# Antibody variants against a YheE family protein

The target was a YheE family protein from Bacillales: MFENFEIKPLFEDQVHERHQFELNFQGDTYQGVFHDGEINWFHPQPHKELEEEELQAVETEVHKLMGNHLEQ

The starting antibody Fv, numbered sequentially along its heavy (H:) and light (L:) chains, was: VH: QVQLVQSGAEVKKPGASVKVSCKASGYTFTKALMHWVRQAPGQGLEWMGYITHDGRNTNYHQNFKDRVTMTRDTSISTAYMELSRLRSDDTAVYYCARLGIPDGDTNGKNPWGQGTTVTVSS VL: DIVMSQSPSSLSASVGDRVTITCKSSQSLRYGDNSSIFLAWYQQKPGKSPKLLIHWASERASGVPDRFSGSGSGTDFTLTISSLQPEDFATYYCQQSYDSPTFGQGTKLEIK

All structures and binding outcomes here were predicted by computer rather than measured.

## Heavy CDR3 and light-chain contacts

Step 1. Where H:I101V + L:N34R was made, predicted affinity slipped. H:I101 had rested on target F42, while L:N34 had hydrogen-bonded to target N40 and the I39 backbone. The variant had no reliable pose, so either the shorter valine or the bulkier arginine could have been responsible.

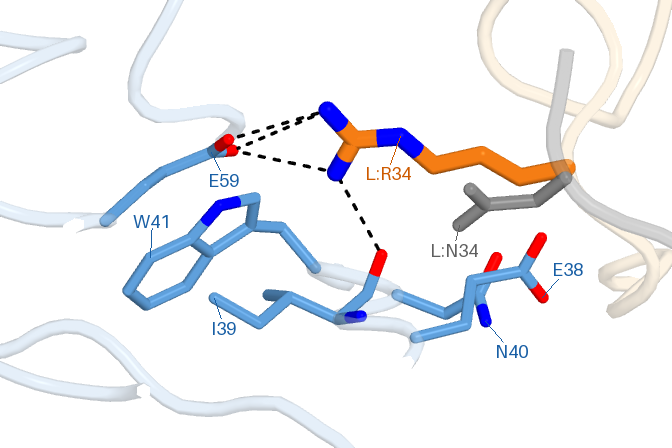
L:N34R near target E38, I39 and N40, with the old side chain gray, the new one orange and target residues blue. These views use one predicted model apiece and draw its polar contacts as dashes; the text goes by what most predictions agree on, which may be fewer bonds.

Step 2. H:R98N + H:D103R, compared with the parent sequence, produced looser predicted binding. H:D103 had packed against target F11, which H:R98 only grazed. The new contacts were uncertain, although charge reversal at H:103 was a plausible cost.

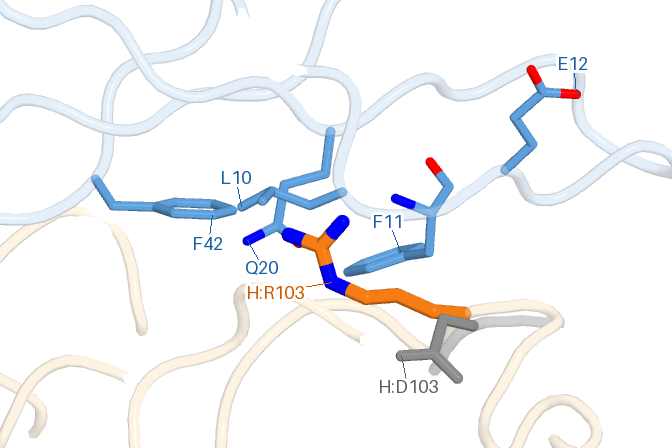
H:D103R overlaid on the parent pose, near target L10, F11 and E12.

Step 3. H:D103Y + L:Y98S was a probable impairment to modelled binding. Serine removed the ring from a residue that had packed against target Q45, and tyrosine added bulk beside target F11. No dependable pose showed which mattered, and the starting design remained the parent sequence.

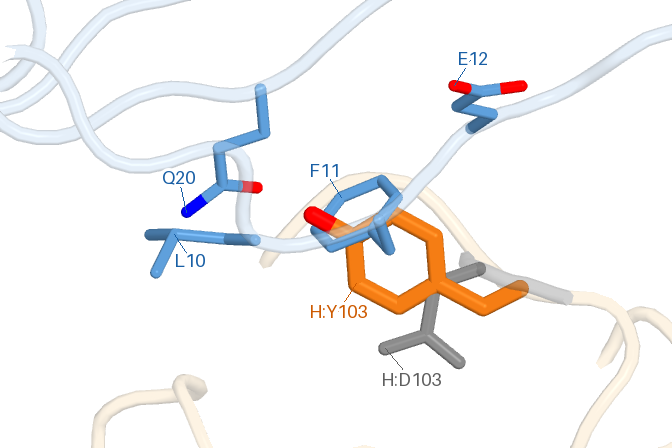
H:D103Y overlaid on the parent pose, near target F11 and Q20.

Step 4. The H:G104E + L:S36I variant was predicted to gain affinity and became the parent sequence. Glycine had only brushed the target, whereas H:E104 packed against target F11 and E12 and formed a backbone-to-backbone hydrogen bond with L10, despite the like charge of E12. L:I36 traded a hydrogen bond to target R18 for packing against V33, H35 and N40, as suits a branched hydrophobic side chain. Either edit may have outweighed the hydrogen bonds lost elsewhere.

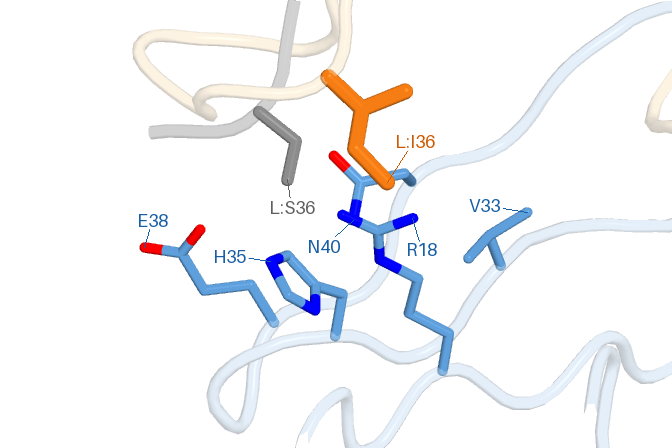
L:S36I among target R18, V33, H35 and N40.

## The light-chain face

Step 5. Where L:S97T + L:D99W was made, predicted affinity fell steeply, and the pair was dropped. L:S97 had bonded backbone to backbone with target H43, and L:D99 had formed a salt bridge with target K48. No reliable pose emerged, but tryptophan's inability to pair with lysine's charge may have contributed.

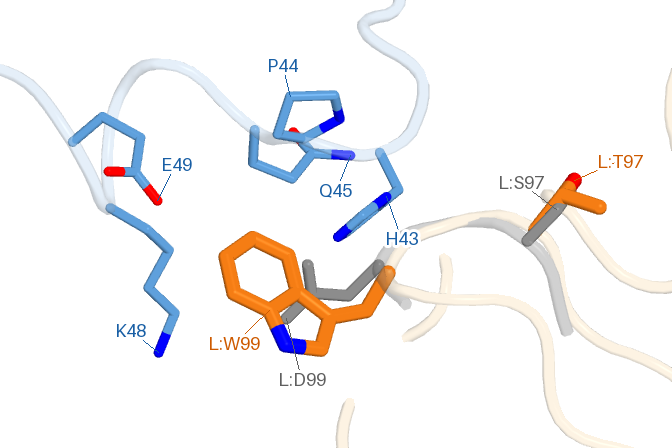
L:S97T + L:D99W near target H43, Q45 and K48.

Step 6. L:Y31T + L:F38V produced far looser computed binding than the parent sequence. Both rings had lain against target W41, with L:Y31 also hydrogen-bonding to target E59 and L:F38 covering target N40 and F42. The variant could not be placed with confidence; its short side chains probably left this surface uncovered.

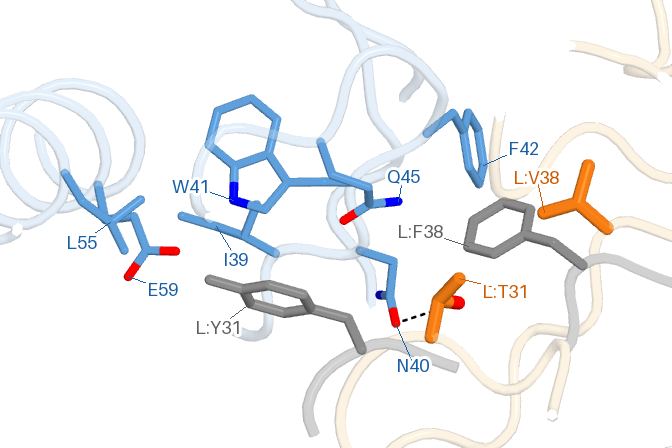
L:Y31T + L:F38V around target N40, W41, F42 and E59.

Step 7. L:W56Q + L:P101N was predicted to be a severe impairment. L:W56 had spanned target L10, R18 and V33, and L:P101 had sat against target H43. The polar replacements presumably sacrificed that packing, although their own contacts remained unresolved.

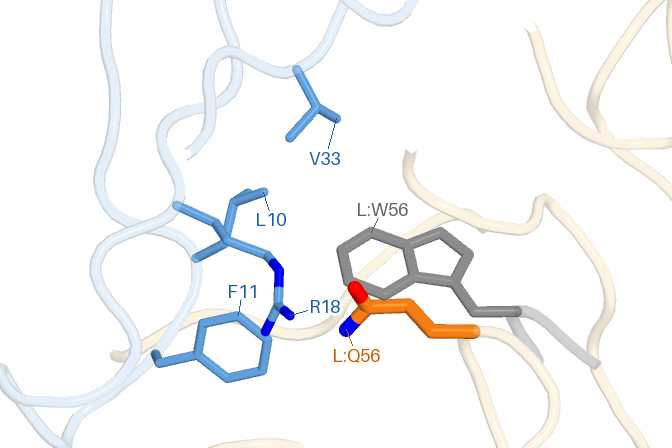
L:W56Q beside target L10, R18 and V33.

Step 8. The H:G100D + L:E59D variant was expected to keep about the same affinity, so the parent sequence stood. The shorter L:D59 still formed the salt bridge with target R18, suggesting that charge mattered more than length. H:D100 merely skimmed target F42, where glycine had made no lasting contact.

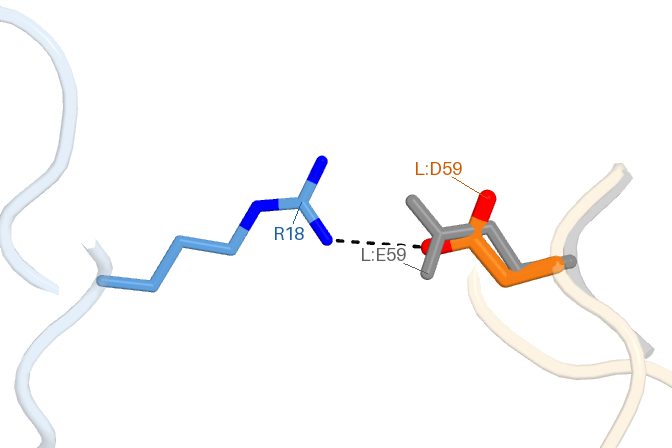
L:E59D facing target R18.

## Heavy CDR1 and the CDR3 loops

Step 9. Where H:L33W + H:E104P was made, predicted affinity climbed, and both edits were carried forward. Leucine had scarcely reached target Q31, but H:W33 packed against target E22, T29, Q31 and P44 and hydrogen-bonded to E22. H:P104 packed on target L10 but lost the backbone bond to it, and neighboring salt bridges to target K8 disappeared. Tryptophan's broad ring therefore seemed the likelier contributor, though it was not tested alone.

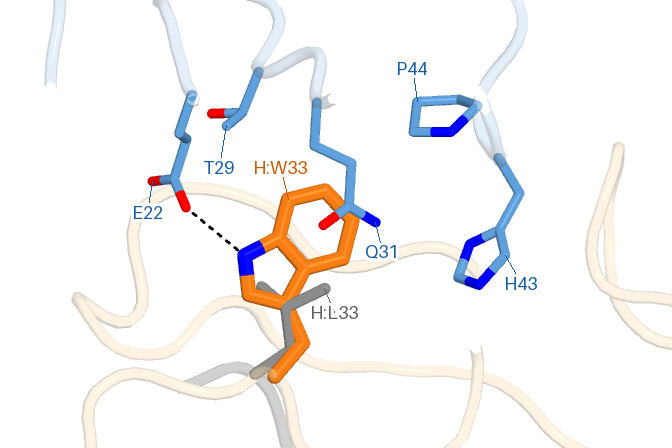
H:L33W among target E22, T29, Q31 and P44.

Step 10. H:I101T + L:D99T, set against the new parent sequence, produced much looser predicted binding. H:I101 had packed against target Q20, V33 and F42, and L:D99 had paired with target K48. With no trustworthy pose, lost hydrophobic surface and lost charge both remained possible causes.

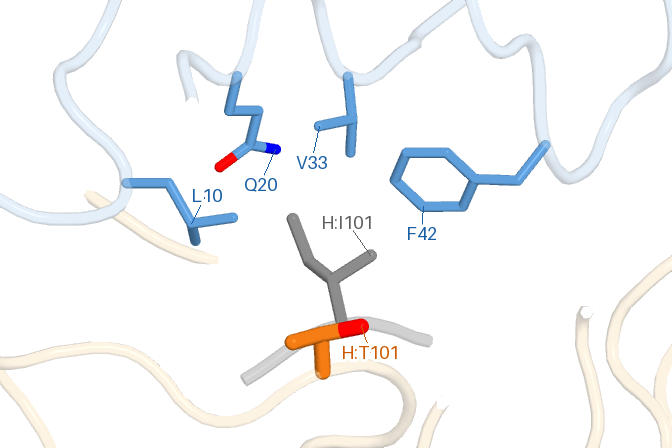
H:I101T overlaid on the parent pose, near target Q20, V33 and F42.

## The patch around target W41

Step 11. H:R56F + L:Y31H was a probable impairment to computed binding and was not kept. Histidine at L:31 still packed on target N40 and W41, but exchanged the hydrogen bond to E59 for bonds to Q45 and the W41 backbone. H:R56 had hardly touched the target, and phenylalanine found no stable partner.

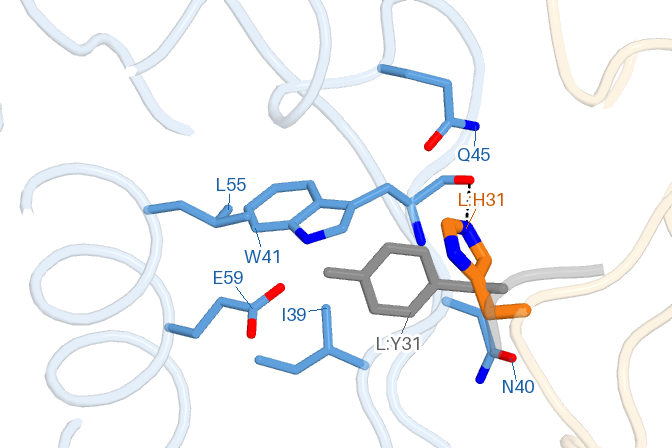
L:Y31H near target W41, Q45 and E59.

Step 12. The H:Y50W + L:Y31L variant was predicted to lose affinity. H:W50 replaced packing on target H43 with a hydrogen bond to it and packing on P44. Leucine at L:31 only grazed target W41 and lost the E59 bond, while two light-chain backbone bonds to target H43 also vanished. The losses apparently dominated.

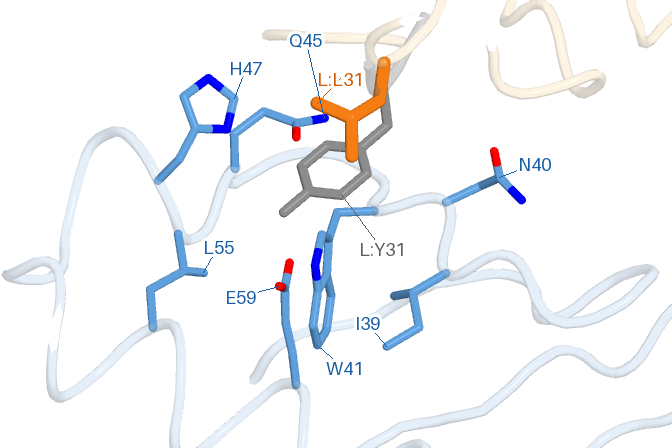
L:Y31L near target I39, W41, H47 and E59.

Step 13. Where L:Y31R + L:S97D was made, predicted affinity was roughly preserved, and the parent sequence stayed. L:R31 gave up tyrosine's packing but formed a salt bridge with target E59, while L:D97 kept the backbone bond to target H43. Alongside the threonine, histidine and leucine variants, this suggested that reaching target E59 mattered at L:31.

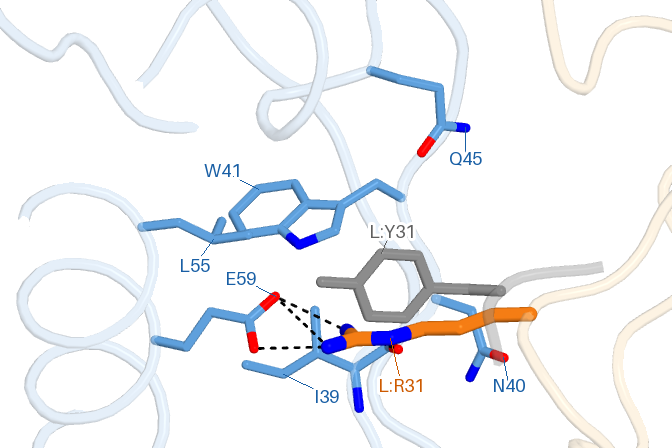
L:Y31R near target I39, W41 and E59.

## Contacts at target L10, E38 and H43

Step 14. H:P104E + L:N34H produced tighter predicted binding than the parent sequence and replaced it. Glutamate, which has the backbone NH that proline lacks, restored the bond to target L10 and packing on F11, and H:D103 regained its salt bridge with target K8. L:H34 kept asparagine's contacts with target E38 and I39 but lost those with N40, so the heavy-chain edit seemed the likelier cause.

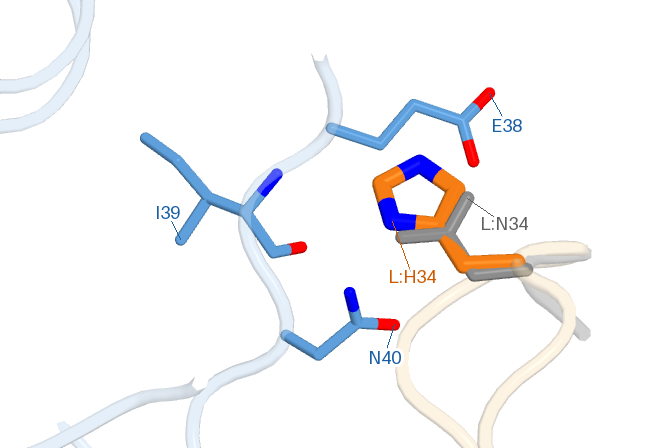
L:N34H beside target E38, I39 and N40.

Step 15. H:Y50W + H:D105E was a probable wash in predicted binding and was not adopted. Tryptophan packed against target H43 and P44, which tyrosine only brushed in this parent, and hydrogen-bonded to H43. H:E105 lost aspartate's salt bridge with target K8, so the effects may have cancelled.

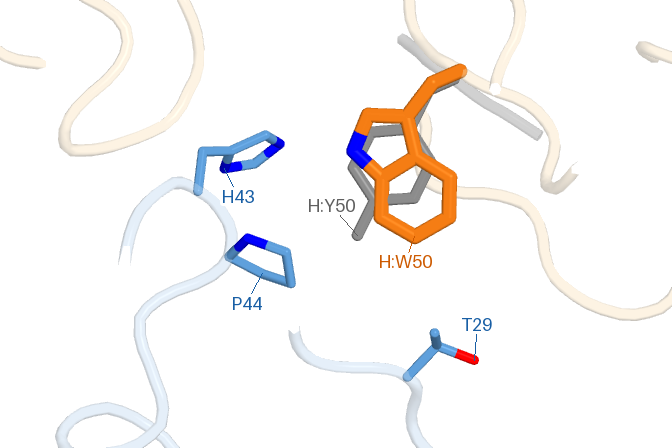
H:Y50W near target T29, H43 and P44.

## The whole interface

The best design, from step 14, carried H:L33W + H:G104E + L:N34H + L:S36I and was predicted to bind far better than the start: VH: QVQLVQSGAEVKKPGASVKVSCKASGYTFTKAWMHWVRQAPGQGLEWMGYITHDGRNTNYHQNFKDRVTMTRDTSISTAYMELSRLRSDDTAVYYCARLGIPDEDTNGKNPWGQGTTVTVSS VL: DIVMSQSPSSLSASVGDRVTITCKSSQSLRYGDHSIIFLAWYQQKPGKSPKLLIHWASERASGVPDRFSGSGSGTDFTLTISSLQPEDFATYYCQQSYDSPTFGQGTKLEIK

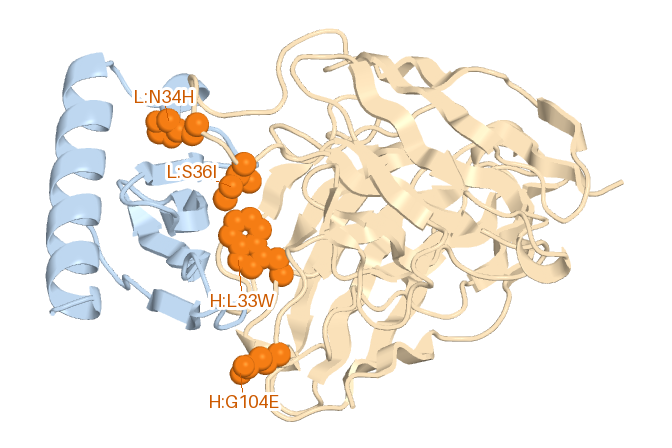
The final complex, with the target pale blue, the binder pale orange and side chains that differ from the start as orange spheres.

Because edits came in pairs, individual preferences remained inferences. The predictions favored broad aromatic or hydrophobic side chains: H:W33 against target E22 and Q31, H:I101 and L:F38 against target F42, and L:I36 and L:W56 around target V33. They also favored H:E104, with its backbone free to bond to target L10, and tyrosine or arginine at L:31 to reach target E59. Acidic side chains suited the target's basic residues: L:D99 for K48, either acid at L:59 for R18, and H:D103 and H:D105 for K8.

The predictions disfavored shrinking the light-chain aromatics, replacing H:I101 with something smaller, and removing the negative charge at L:99 or H:103.